# Fitting a nanobody to a Streptomycetaceae thioesterase domain

The site on this thioesterase domain-containing protein from Streptomycetaceae posed a familiar chemical problem: greasy side chains sat among charged ones, and a binder had to cover the former without stranding the latter away from water.

Target: MGDRPVLGVEETRLLLAEYLPGEKGLDVVEVSADGLVLTVCPSRLPVRPGGTVSGPALFAFADVAGYVAVSAYLGATPSATLTSSSISFLEAVEPGELRARVRAERIGRRTGVFTARVEDGPGRTVALATLHFAFPGSRRRAP

Starting nanobody: QVQLVESGGGLVQPGRSLRLSCAASGYPFSFSSMAWYRQAPGKQRELVASINLFGGPDYADSVKGRFTISRDNGKNTVYLQMNSLKPEDTAVYYCNVLRSPYWGQGTQVTVSS

All structures and binding effects here were computed, and only experiments could confirm them. Numbering runs sequentially along each chain rather than by an antibody scheme. Each mutant was compared with the parent sequence, the best design up to that point.

## 1. Leu53→Gly

Leu53, in the binder's CDR2, rested against target Glu23 and Val64. Glycine was predicted to impair binding severely, and no reliable pose emerged. Removing the side chain probably uncovered Val64 and loosened the loop.

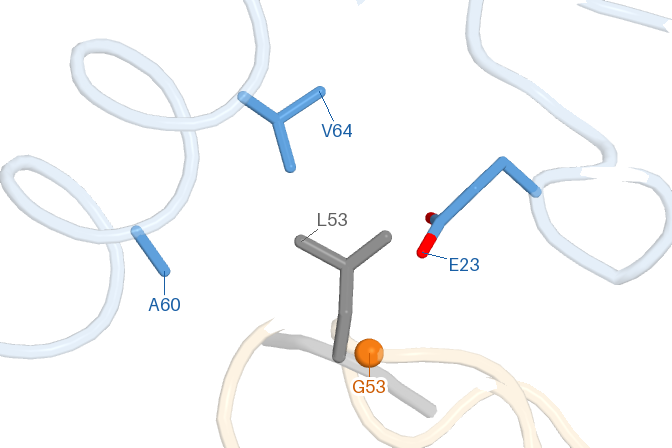
Leu53→Gly near target Glu23, Ala60 and Val64, with the old side chain gray, the new one orange and target residues blue. Each close-up shows one of several predicted models, with close polar atoms joined by dashes; some don't hold up in repeat predictions, and the text doesn't count them.

## 2. Gly56→Leu

Gly56 of CDR2 only grazed target Arg44 and Pro46. Leucine was predicted to boost binding and joined the parent sequence. It packed against both residues, presumably because a proline ring and an arginine's carbon stem offer nonpolar surface.

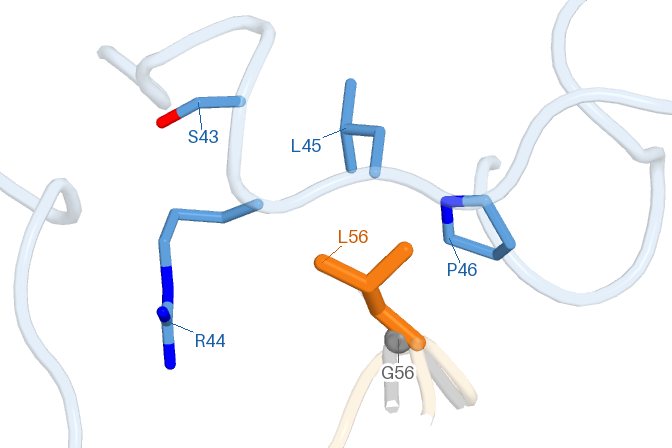
Gly56→Leu beside target Ser43, Arg44, Leu45 and Pro46.

## 3. Phe31→Pro/Asn52→Ala/Phe54→Leu/Gly55→Tyr

In CDR1, Phe31 touched target Leu20, Asp63, Val64 and Tyr67. In CDR2, Asn52 hydrogen-bonded to the target's Arg44 backbone, Gly55 brushed Pro46, and Phe54 sat among Leu26, Val40, Arg44, Leu45, Ala60 and Phe61.

Together the edits were predicted to diminish binding sharply, leaving no trustworthy pose. Losing two aromatic rings and a hydrogen bond was a plausible cause, but no single edit could be blamed.

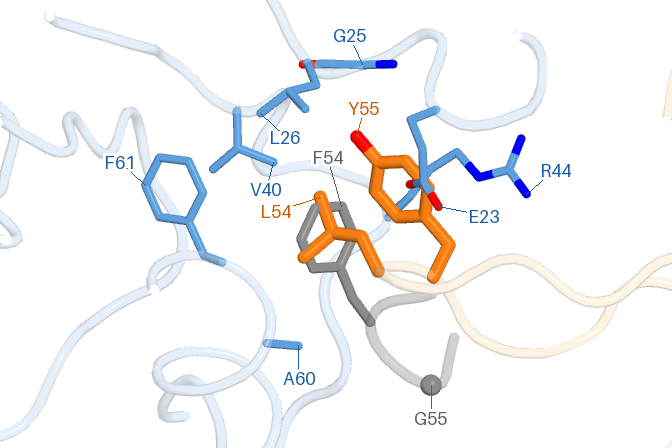
Phe54→Leu/Gly55→Tyr with target Glu23, Leu26, Val40, Arg44, Ala60 and Phe61.

## 4. Leu53→Phe

The binder's Leu53 still lay on target Glu23 and Val64. Phenylalanine was predicted to impair binding and was not kept. The ring retained Val64 but traded Glu23 for Leu20, perhaps an awkward fit with the surrounding loops as they then stood.

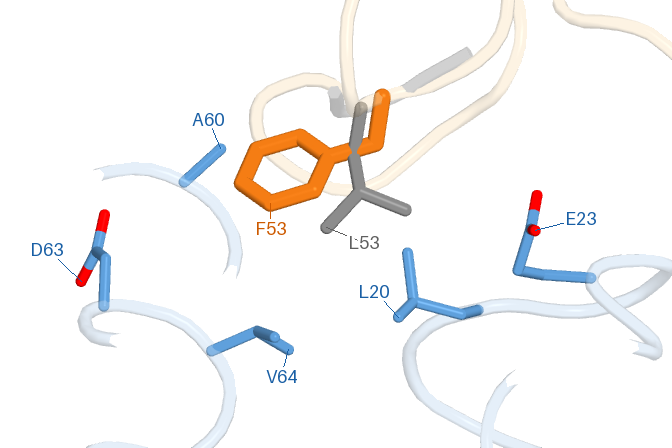
Leu53→Phe among target Leu20, Glu23, Ala60, Asp63 and Val64.

## 5. Ser30→Arg

Ser30 of CDR1 had no lasting target contact. Arginine was predicted to improve binding and was carried forward. It packed against target Asp63 and formed a salt bridge with it, likely supplying a countercharge that serine could not.

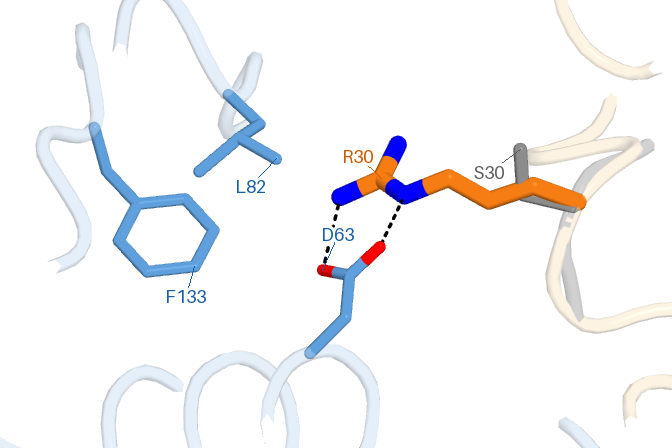
Ser30→Arg near target Asp63, Leu82 and Phe133.

## 6. Phe54→Val

The binder's Phe54 occupied the largely hydrophobic pocket lined by target Leu26, Val40, Leu45, Ala60 and Phe61, with Arg44 alongside. Valine was predicted to diminish binding greatly, and the complex could not be modelled with confidence. Though greasy, it was probably too short to fill that space.

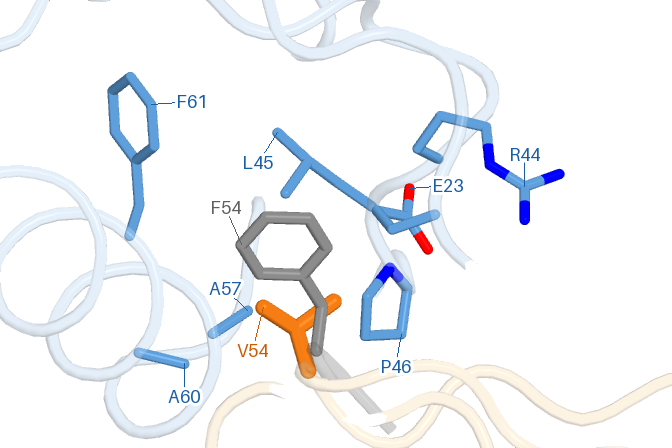
Phe54→Val, overlaid on the parent's pose, with target Glu23, Arg44, Leu45, Pro46, Ala57, Ala60 and Phe61.

## 7. Leu98→Gln

Leu98 in CDR3 just skimmed target Gly22. Predicted binding was essentially unchanged with glutamine, so leucine stayed. The new residue made the same glancing contact, suggesting that polarity mattered little at this edge.

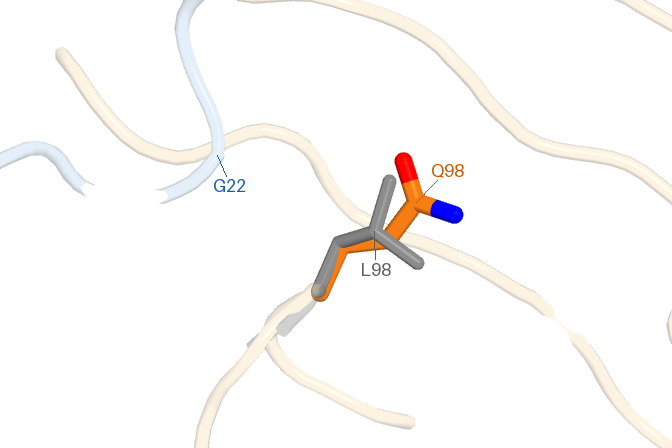
Leu98→Gln next to target Gly22.

## 8. Phe54→Tyr

This edit added a hydroxyl to the binder ring nestled between target Leu26, Val40, Arg44, Leu45, Ala60 and Phe61. It was predicted to leave binding about the same, and the parent sequence stood. Tyrosine kept all those neighbors except Leu26, so, judging by valine, the large ring seemed to be what counted.

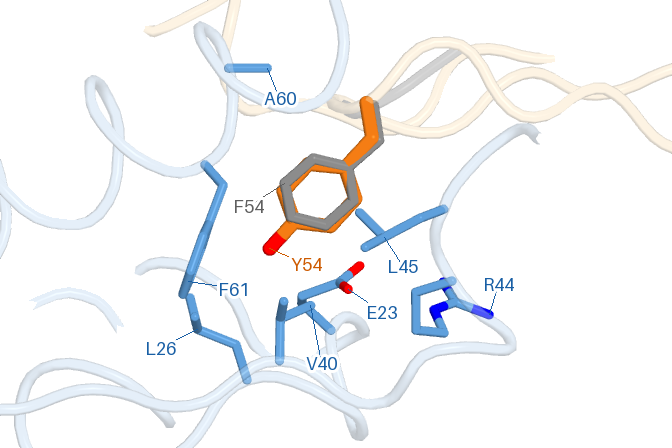
Phe54→Tyr among target Glu23, Leu26, Val40, Arg44, Leu45, Ala60 and Phe61.

## 9. Phe31→Thr

The binder's Phe31 spanned target Leu20, Asp63, Val64 and Tyr67. Threonine was predicted to impair binding and was dropped. It reached only Val64, apparently being too small to cover this broad patch.

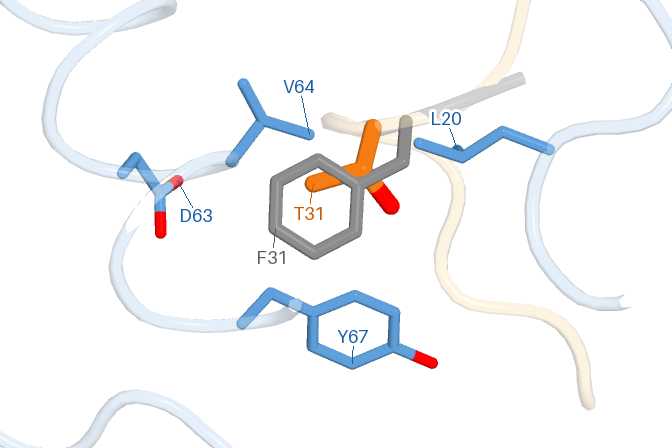
Phe31→Thr facing target Leu20, Asp63, Val64 and Tyr67.

## 10. Ser32→Ala

Ser32 of CDR1 made no persistent contact with the target. Alanine was predicted to boost binding and entered the parent sequence. It made no steady contact either, so the contacts did not explain the gain; an effect on loop shape was one possibility.

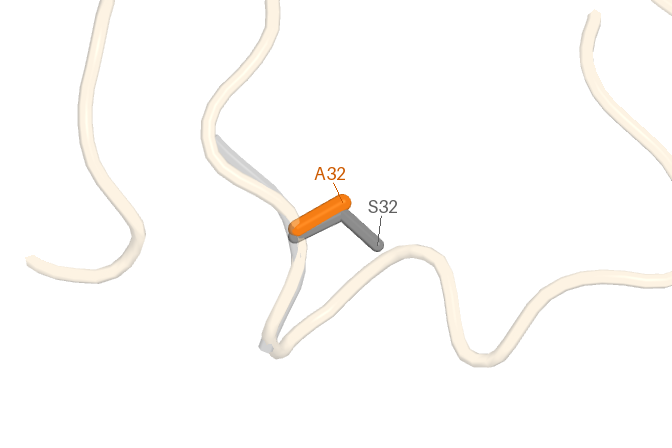
Ser32→Ala, with no target residue close enough to be drawn.

## 11. Arg30→Ser

This edit restored the binder's original serine where Arg30 paired with target Asp63. The reversal was predicted to diminish binding substantially, and arginine stayed. Serine again found no stable partner, reinforcing the inference that the salt bridge mattered.

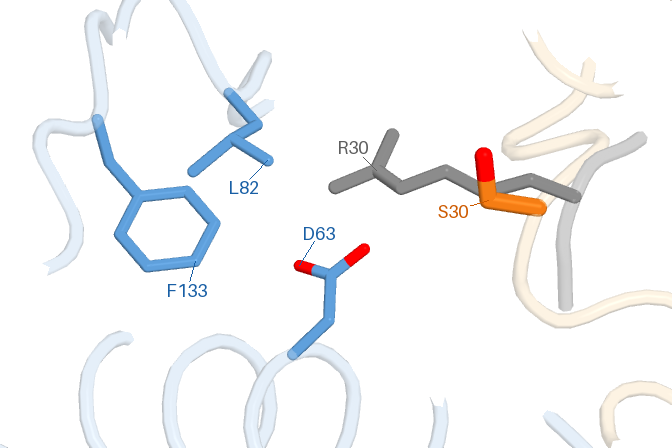
Arg30→Ser near target Asp63, Leu82 and Phe133.

## 12. Pro28→Arg/Met34→Arg/Leu53→Phe/Arg99→His

Pro28 and Met34 in CDR1 had no steady target contacts, while Leu53 touched target Glu23 and Val64. Arg99 of CDR3 lay against target Pro21, Gly22 and Lys24, close to the lysine's like charge. The combination was predicted to improve binding, and all four edits were kept.

Neither new arginine engaged the target steadily. Phe53 now packed on Ala60, Asp63 and Val64, and His99 on Pro21 alone. Elsewhere, binder Tyr27 gained packing on target Thr81 and a hydrogen bond to the Leu82 backbone, and Phe31 reached Tyr19. Binder Ser33 lost its packing and backbone hydrogen bond with Gly22, and Phe54 lost Val40.

Relief of charge repulsion may have helped, and a shifted fit may explain why Phe53 was accommodated here after faring poorly alone. Credit could not be assigned to any one edit.

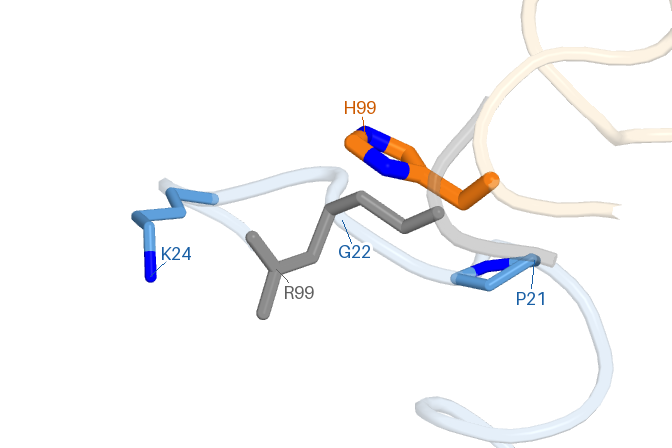
Arg99→His beside target Pro21, Gly22 and Lys24.

## 13. Ala32→Ser/Phe54→Asn/Leu56→Arg/His99→Tyr

Binder Ala32 now grazed target Tyr19 and Pro21, His99 touched Pro21, and Leu56 lay on Arg44 and Pro46. Phe54 contacted Glu23, Leu26, Leu45, Ala60, Phe61 and Val64.

This mutant was predicted to impair binding heavily and yielded no dependable pose. A small polar amide in the greasy pocket and a positive charge beside target Arg44 were both suspects, as was losing Ala32, but their effects could not be separated.

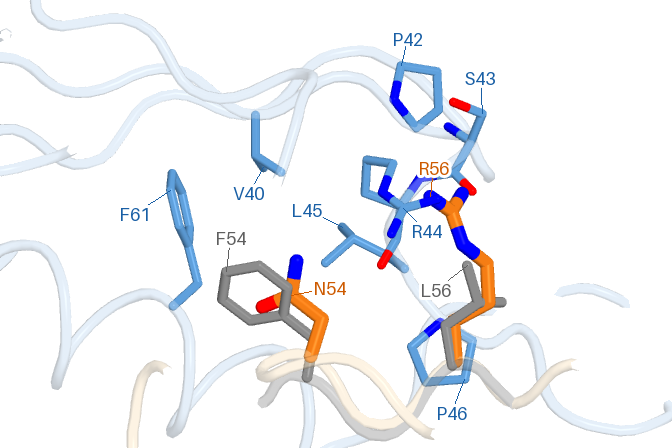
Phe54→Asn/Leu56→Arg, overlaid on the parent's pose, with target Val40, Pro42, Ser43, Arg44, Leu45, Pro46 and Phe61.

## 14. Leu56→Thr

The binder's Leu56 covered target Arg44 and Pro46. Threonine was predicted to diminish binding, so leucine remained. Thr56 hydrogen-bonded to the backbone of target Arg44 and Leu45. Binder Arg28 gained a salt bridge with Glu18 and Phe54 packed on Arg44, while Tyr27 lost its bond to Leu82. The new polar contacts, which carry a cost in displaced water, apparently did not repay what was lost.

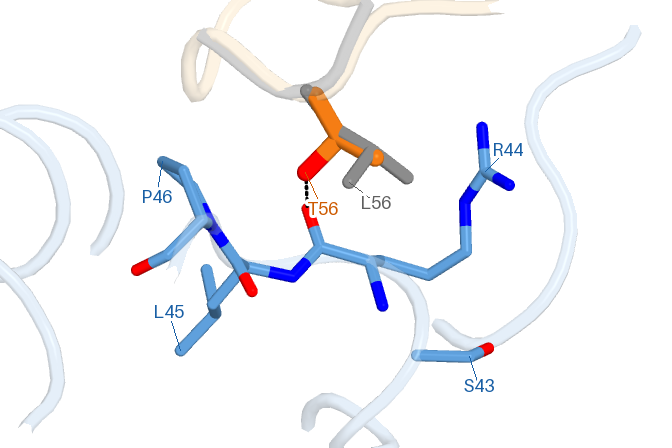
Leu56→Thr beside target Ser43, Arg44, Leu45 and Pro46.

## 15. Phe53→Ser

Binder Phe53 lay across target Ala60, Asp63 and Val64. Serine was predicted to impair binding markedly and was not adopted. It only brushed Leu20, Glu23 and Ala60. Binder Phe54 picked up Val40 and Arg44, but Tyr27 lost its Leu82 hydrogen bond and Phe31 lost Tyr19. As with glycine, too little bulk here probably unsettled the wider interface.

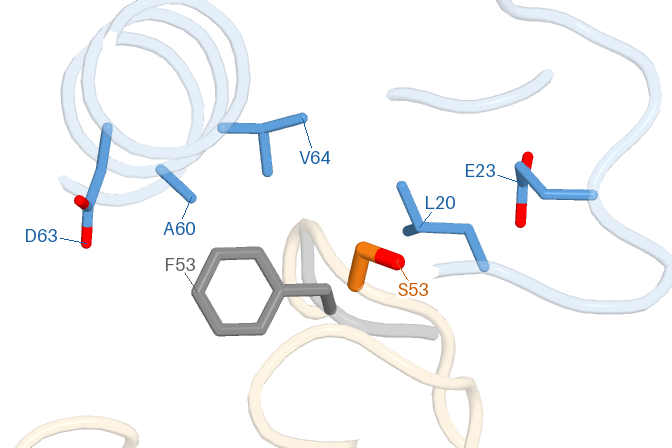
Phe53→Ser among target Leu20, Glu23, Ala60, Asp63 and Val64.

## The resulting design and what this target wants

Mutant 12 was the best overall, with a confidently modelled interface and predicted binding far better than at the start. It carried Pro28→Arg/Ser30→Arg/Ser32→Ala/Met34→Arg/Leu53→Phe/Gly56→Leu/Arg99→His.

Final nanobody: QVQLVESGGGLVQPGRSLRLSCAASGYRFRFASRAWYRQAPGKQRELVASINFFGLPDYADSVKGRFTISRDNGKNTVYLQMNSLKPEDTAVYYCNVLHSPYWGQGTQVTVSS

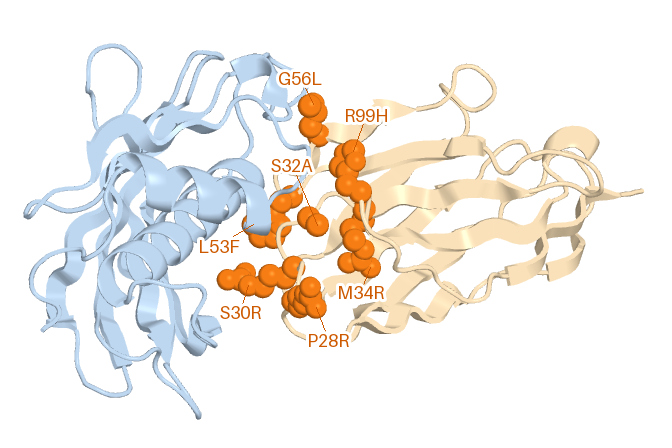
The whole final complex, with the target pale blue, the binder pale orange and side chains that differ from the start as orange spheres.

The predictions favored a hydrophobic core on the binder: Phe or Tyr at 54 for the pocket around target Leu45 and Phe61, Phe at 31 across Leu20, Val64 and Tyr67, and a bulky residue at 53 over Val64, with Leu or Phe depending on context. Around it they favored Arg30 opposite target Asp63, Leu56 against Arg44 and Pro46, and Ala at 32. Binder Tyr27 and Asn52 supplied hydrogen bonds to the target backbone but were never tested alone, while position 98 tolerated glutamine.

The predictions argued against small side chains at binder positions 31, 53 and 54, giving up the charge at 30, and exchanging Leu56's packing for hydrogen bonds. More tentatively, since those edits came in groups, they discouraged positive charges beside target Lys24 or Arg44.